# Designing an antibody Fv against the copper chaperone CopZ

The target is CopZ from Halanaerobiales, a member of a family of small proteins that carry copper inside cells. The site spans a helix and neighbouring strands and loops, with many glutamates and lysines around a few nonpolar residues.

Target sequence: MEKIKLYLEELSCPDCANKIEQVLNKTEGVKKADVHYTTSKANVEYDPEKIEISGLKKAVAKTGYKVEKTK

Starting Fv: VH: QVQLVQSGAEVKKPGASVKVSCKASGYTFTDYNMHWVRQAPGQGLEWMGRIEPLGGRTKYAPRLQDRVTMTRDTSTSTVYMELSSLRSEDTAVYYCARLQRQPGEEDYWGQGTTVTVSS VL: DVVMTQSPLSLPVTLGQPASISCKSSQSLLDSNGNNYLNWFQQRPGQSPRRLIYEASRLDSGVPDRFSGSGSGTDFTLKISRVEAEDVGVYYCMQNLRTPWTFGQGTRLEIK

Predicted structure:
Amino acid sequence: MEKIKLYLEELSCPDCANKIEQVLNKTEGVKKADVHYTTSKANVEYDPEKIEISGLKKAVAKTGYKVEKTK
Amino acid sequence: QVQLVQSGAEVKKPGASVKVSCKASGYTFTDYNMHWVRQAPGQGLEWMGRIEPLGGRTKYAPRLQDRVTMTRDTSTSTVYMELSSLRSEDTAVYYCARLQRQPGEEDYWGQGTTVTVSS
Amino acid sequence: DVVMTQSPLSLPVTLGQPASISCKSSQSLLDSNGNNYLNWFQQRPGQSPRRLIYEASRLDSGVPDRFSGSGSGTDFTLKISRVEAEDVGVYYCMQNLRTPWTFGQGTRLEIK
Repeated sequence: MEKIKLYLEELSCPDCANKIEQVLNKTEGVKKADVHYTTSKANVEYDPEKIEISGLKKAVAKTGYKVEKTK
Repeated sequence: QVQLVQSGAEVKKPGASVKVSCKASGYTFTDYNMHWVRQAPGQGLEWMGRIEPLGGRTKYAPRLQDRVTMTRDTSTSTVYMELSSLRSEDTAVYYCARLQRQPGEEDYWGQGTTVTVSS
Repeated sequence: DVVMTQSPLSLPVTLGQPASISCKSSQSLLDSNGNNYLNWFQQRPGQSPRRLIYEASRLDSGVPDRFSGSGSGTDFTLKISRVEAEDVGVYYCMQNLRTPWTFGQGTRLEIK
């Protein structure tokens, strides 16, 4: 398992953060995702054998939000 | 457009090392894993391993893990594969490839680098 | 390691006729969601490989629809409904469920 921080474009509402969190947690290879509205960041624990960073970014994009940076 | 350009052909003696480069362009380098696959003359394809460019983390095929090292330079969007203690059976064309496990994106391959190991 | 076994290894085909290639894996390629981690690659003479099929049956972008993939679990088939001259090359199945990723031996398709 690996951990990554996704820096999101500024979230416009708390429900937006919840939607992103739900999408990430339902994505195959993601063990746990916590999205924080006030800082517009997501902490993601994932299985690198199942999903890579481009896949995490595509999952977030389904909600209409963009990942600006990763660490 | 996505492009992977590899370094040129190499001729090596048994026991030496070879380092092949693969320069990526046309996409966000750190978003995608890079894989190395080799093909001995007249033979099939063998997966050697992958590198995650953001953190530099690697996974190697168990048969090669004692001899292979993969690195990257994010400033030049380049990955490297080094194979040490070369043997004649390492004679092959070596490919870098952007391959994905998750759906939705095309694969891209370098042009291949011929490494010949002979005494 | 997951062993991938292809048959036939050599496949001479008349232009315009169908072709069929079998691939068998030593372990199931299904994940818990029912997706098959089986891919088909084409390598034309003198070229790098290119993926044609992912998830056993899904065509990659730009791949002609005369190519189709089927099968599940351990038994998979690539079909070409009408072979064309540009289809000459070697075809590989590959599993990407478990590392190391492994390829079949290849099937050489030729026009007779």

HC and LC mark the antibody's heavy and light chains, each numbered sequentially. All structures and binding effects here are computed rather than measured. Each round makes replacements in the parent sequence, the best design up to that point.

## HC CDR3 and CDR1 along the target helix and loop

Round 1 combines HC R50K, R101E and G104Y, and the variant is predicted to bind worse than the parent sequence. In the parent, HC Arg50 forms a salt bridge with target Glu49, HC Arg101 hydrogen-bonds to the backbone of target Glu49 and Lys50, and HC Gly104 grazes target Lys58. The variant has no reliable pose. A glutamate at HC 101 cannot donate those hydrogen bonds and may repel target Glu49, but its share of the loss is unknown.

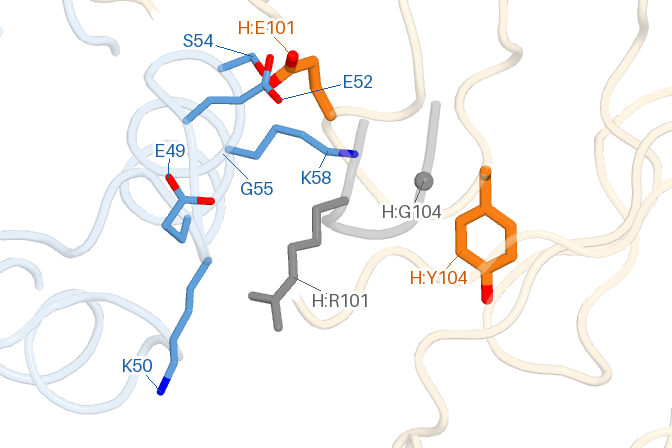
HC R101E and G104Y laid onto the parent's pose near target Glu49, Lys50 and Lys58, with old side chains gray, new ones orange and target residues blue. Here and below, any dashes link polar atoms that lie close in one sampled model; only those that persist from model to model count as bonds in the text.

Round 2 evaluates HC Q100T, and the predicted effect on binding is favorable. HC Gln100 rests against target Glu52 and hydrogen-bonds to target Ser54, whereas the threonine hydrogen-bonds to target Glu52. Its short side chain probably holds a hydroxyl near this acidic residue with little flexibility to lose. HC Q100T joins the parent sequence.

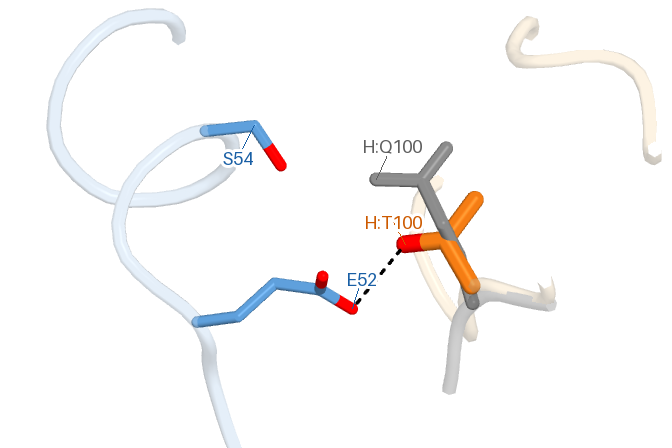
HC Q100T with target Glu52 and Ser54.

In round 3, HC D31I, N33T and R101N are expected to weaken binding greatly. The parent's HC Asp31 makes a salt bridge with target Lys57 and a backbone hydrogen bond with target Ser54. HC Asn33 lies against target Glu52 and bonds to it through its own backbone, while HC Arg101 bonds to the backbone of target Glu49. The variant cannot be placed with confidence. Isoleucine cannot pair with a lysine's charge, which is one plausible cost.

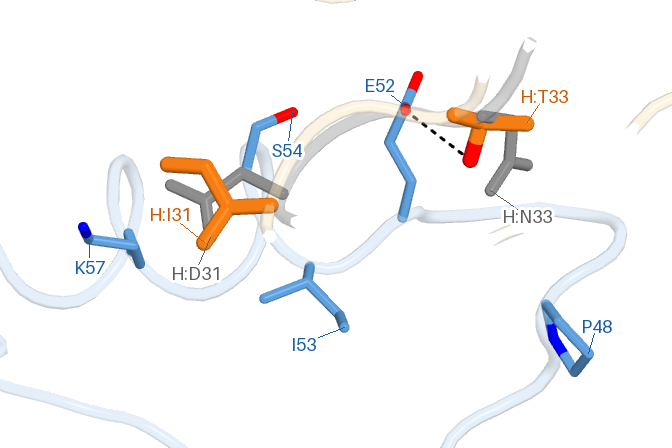
HC D31I and N33T with target Glu52, Ser54 and Lys57.

## HC CDR2 and CDR1 from the strands to the helix

Round 4 makes HC L54V, HC R57K and LC T99S, which together do essentially nothing to predicted binding. HC Val54 keeps the leucine's contact with target Ile53 but loses target Ile4. HC Lys57 preserves the salt bridge to target Glu2, and LC 99 stays at the fringe of target Glu49. HC Glu52 also comes near the like-charged target Glu2. These conservative replacements seem tolerated, but none is kept.

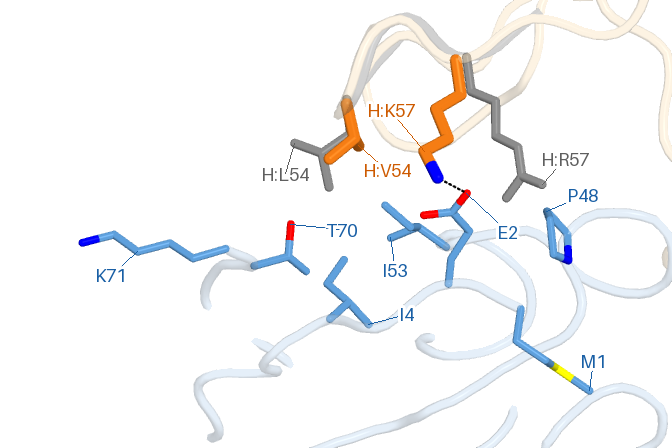
HC L54V and R57K with target Glu2, Ile4 and Ile53.

Round 5, with HC T30H, Y32E and N33D, gives a far worse predicted binder than the parent sequence. Beforehand, HC Thr30 only brushes target Ile53, HC Tyr32 leans on target Ser54, and HC Asn33 meets target Glu52. No dependable pose emerges afterward. Adding carboxylates near target Glu52 may cause repulsion, and losing the aromatic ring may remove useful packing.

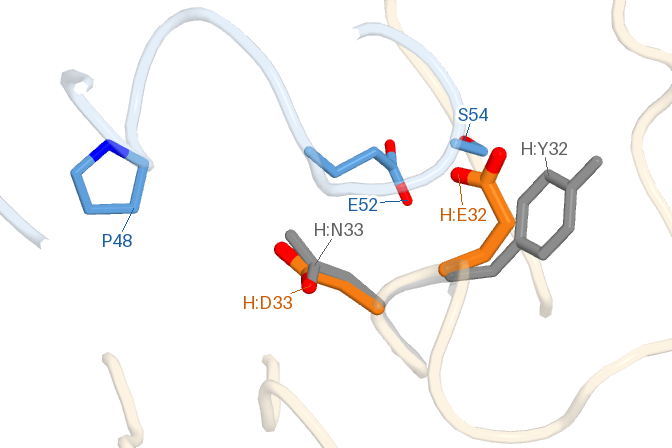
HC Y32E and N33D laid onto the parent's pose near target Pro48, Glu52 and Ser54.

Round 6 tests HC N33M, R57K and E105V, and the computed call is unfavorable. HC Met33 keeps the backbone bond to target Glu52 but shifts its packing to target Pro48, and HC Lys57 still pairs with target Glu2. HC Val105 loses the glutamate's salt bridge to target Lys58. Nearby, HC Gln102 leaves target Gly55, and HC Pro103 loses its backbone bond to target Lys58. Since round 4 tolerates the lysine, the other two replacements are the likelier causes.

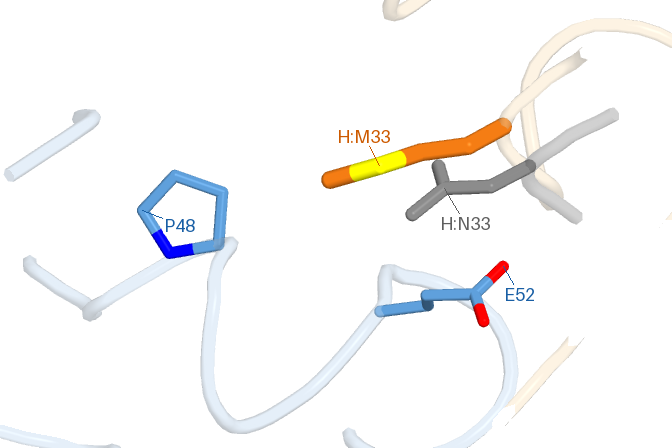
HC N33M with target Pro48 and Glu52.

In round 7, HC Y32F is expected to leave binding about unchanged. Both rings sit against target Ser54, which suggests that the tyrosine hydroxyl adds little. The parent sequence keeps its tyrosine in this round.

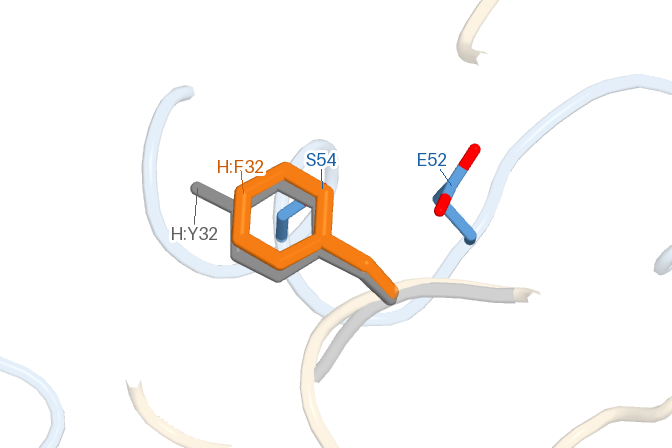
HC Y32F with target Glu52 and Ser54.

## Contacts across both chains

Round 8 introduces HC R57E, HC R101W and LC N35Y, which sharply reduce predicted binding. In the parent, HC Arg57 pairs with target Glu2, HC Arg101 bonds to the backbone of target Glu49, and LC Asn35 scarcely reaches target Glu28. The variant's placement is uncertain. Removing both arginines from an acidic surface, with a charge reversal opposite target Glu2, is a reasonable explanation.

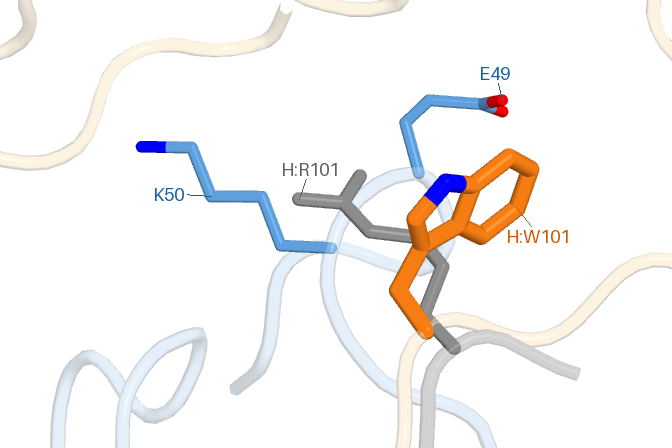
HC R101W with target Glu49 and Lys50.

Round 9 combines HC L54G, HC L99T and LC N33H, and is modelled as a worse binder than the parent sequence. Glycine gives up the packing of HC Leu54 against target Ile4 and Ile53. HC 99 remains marginal to target Glu52, and LC His33 retains the hydrogen bond to target Glu28. HC Gln102 moves from target Gly55 to target Glu52, and HC Pro103 loses its bond to target Lys58. The missing nonpolar contact is a likely contributor, though it is not tested alone.

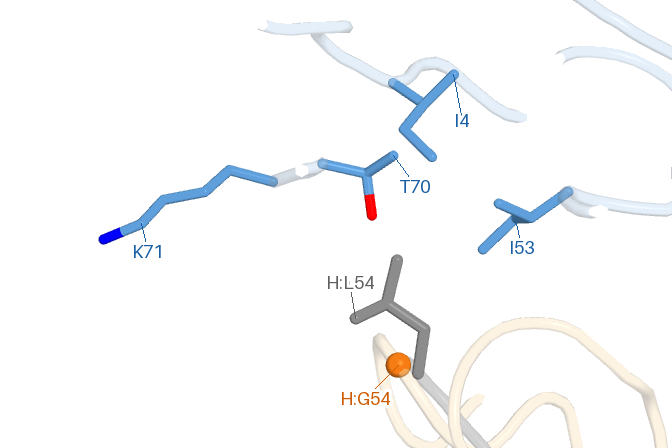
HC L54G with target Ile4, Ile53, Thr70 and Lys71.

## HC CDR2 and CDR3 on either side of the site

Round 10 evaluates HC E52R, and the prediction is strongly unfavorable. The parent's glutamate only skims target Glu2 and Pro48, and the arginine variant yields no trustworthy pose. A positive charge might seem suited to target Glu2, but arginine may be too long for this space, or may be repelled by HC Arg50 and Arg57.

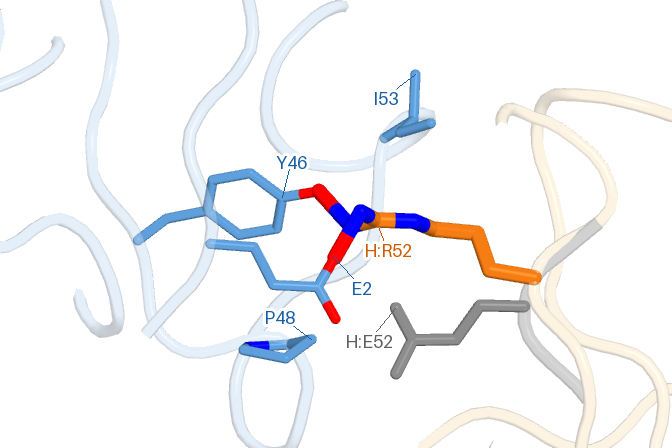
HC E52R with target Glu2, Tyr46, Pro48 and Ile53.

In round 11, HC L99N and G104Y are expected to weaken binding. Before and after, HC 99 hardly meets target Glu52 and HC 104 hardly meets target Lys58, so the contacts do not explain the result. The parent sequence still carries only HC Q100T.

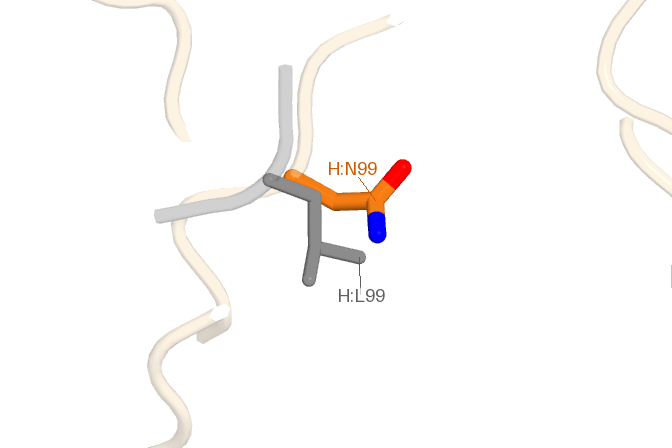
HC L99N, with no target residue close enough to be drawn.

Round 12 makes HC Y32F, G55F and Q102E, which together improve predicted binding. HC Phe32 stays against target Ser54. Where glycine has no lasting contact, HC Phe55 reaches target Ile4 and Lys71. HC Glu102 keeps the glutamine's contact with target Gly55 but sits near the like-charged target Glu52, and HC Glu52 gains a hydrogen bond to target Tyr46. HC Y32F is neutral alone, so the gain probably comes from the new ring at HC 55, the change at HC 102, or both. All three replacements are carried forward.

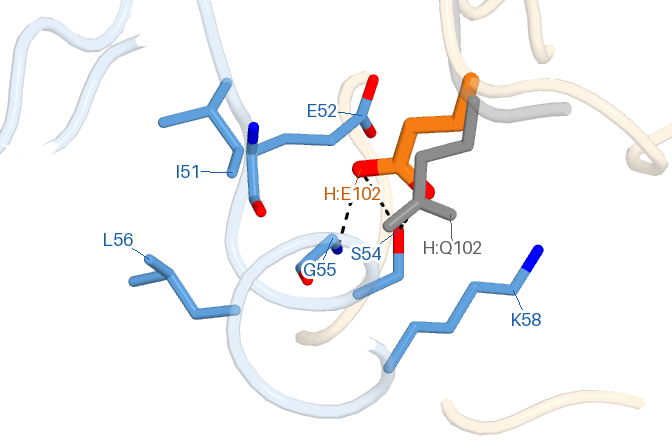
HC Q102E with target Glu52, Ser54, Gly55 and Lys58.

Round 13, with HC E52I and P103Y, gives a far better predicted binder than the parent sequence. HC 52 trades its hydrogen bond to target Tyr46 and its contact with target Ile53 for packing against target Pro48. HC Tyr103 loses the proline's backbone bond to target Lys58, while HC Glu102 gives up packing against target Gly55 and forms a salt bridge with that lysine. HC Phe55 shifts from target Lys71 to target Glu2.

A compact nonpolar side chain may suit the surface around target Pro48 better than either glutamate or arginine, and the new salt bridge may also help. The two effects cannot be separated, and both replacements enter the parent sequence.

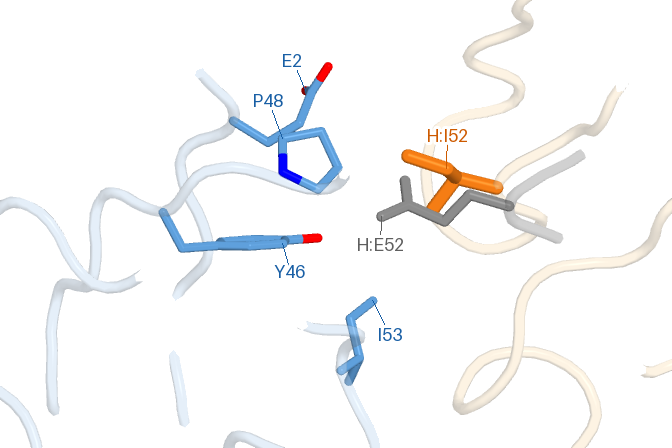
HC E52I with target Glu2, Tyr46, Pro48 and Ile53.

## The target strands and the LC CDR1 edge

Round 14 tests HC F55Y, and the computed verdict is unfavorable. HC Phe55 lies against target Glu2, Ile4 and Tyr46. Tyrosine adds a hydrogen bond to the backbone of target Lys3 but loses target Tyr46. Accommodating the hydroxyl may draw the ring away from more valuable packing, and the phenylalanine stays.

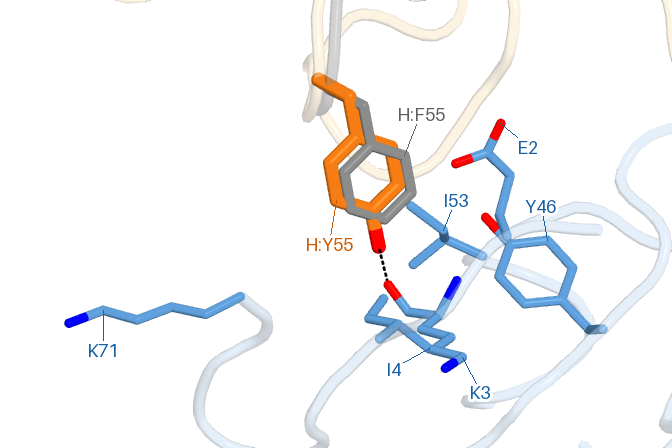
HC F55Y with target Glu2, Lys3, Ile4 and Tyr46.

In round 15, LC N33A is expected to leave binding much as it is. Alanine gives up the asparagine's hydrogen bond to target Glu28, so that bond seems to contribute little, perhaps because water readily replaces it. The replacement is not kept.

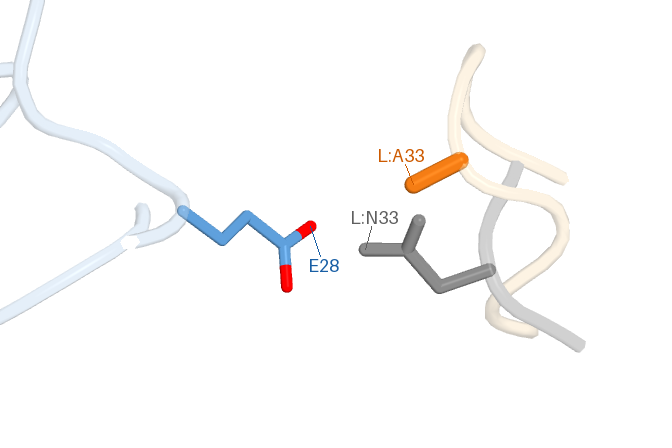
LC N33A with target Glu28.

## The whole interface

The best design is the round 13 variant, carrying HC Y32F, E52I, G55F, Q100T, Q102E and P103Y. It is predicted to bind far better than the starting Fv, with a confidently modelled interface.

Final Fv: VH: QVQLVQSGAEVKKPGASVKVSCKASGYTFTDFNMHWVRQAPGQGLEWMGRIIPLFGRTKYAPRLQDRVTMTRDTSTSTVYMELSSLRSEDTAVYYCARLTREYGEEDYWGQGTTVTVSS VL: DVVMTQSPLSLPVTLGQPASISCKSSQSLLDSNGNNYLNWFQQRPGQSPRRLIYEASRLDSGVPDRFSGSGSGTDFTLKISRVEAEDVGVYYCMQNLRTPWTFGQGTRLEIK

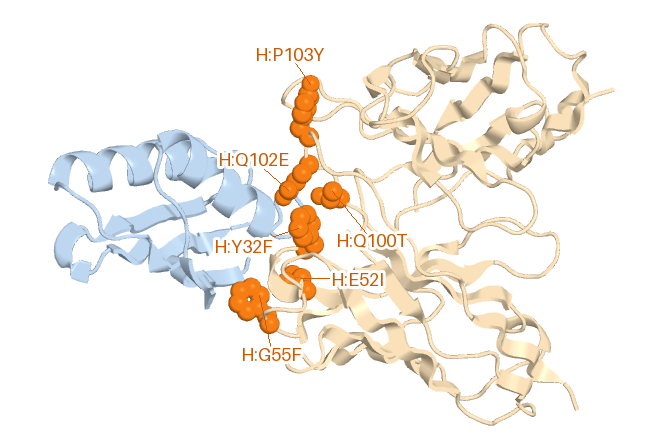
The final complex, with the target pale blue, the binder pale orange and side chains that differ from the start as orange spheres.

The predictions favor nonpolar HC CDR2 side chains over target Ile4, Tyr46, Pro48 and Ile53: isoleucine at HC 52, an aliphatic residue at HC 54, and phenylalanine rather than tyrosine at HC 55. Around this patch they favor complementary charges, with positive residues at HC 50 and 57 facing target Glu49 and Glu2, HC Asp31 facing target Lys57, and HC Glu102 and Glu105 facing target Lys58. They also favor small, neutral polar residues, HC Asn33 and Thr100, at target Glu52, an aromatic ring at HC 32 against target Ser54, and HC Arg101 at the backbone of target Glu49. LC 33 appears more permissive.

The clearest predicted liability is arginine at HC 52. Combined replacements also argue, less directly, against acids at HC 32, 33 or 57, glycine at HC 54, polar residues at HC 99, tyrosine at HC 104, and removing HC Arg101 or Glu105.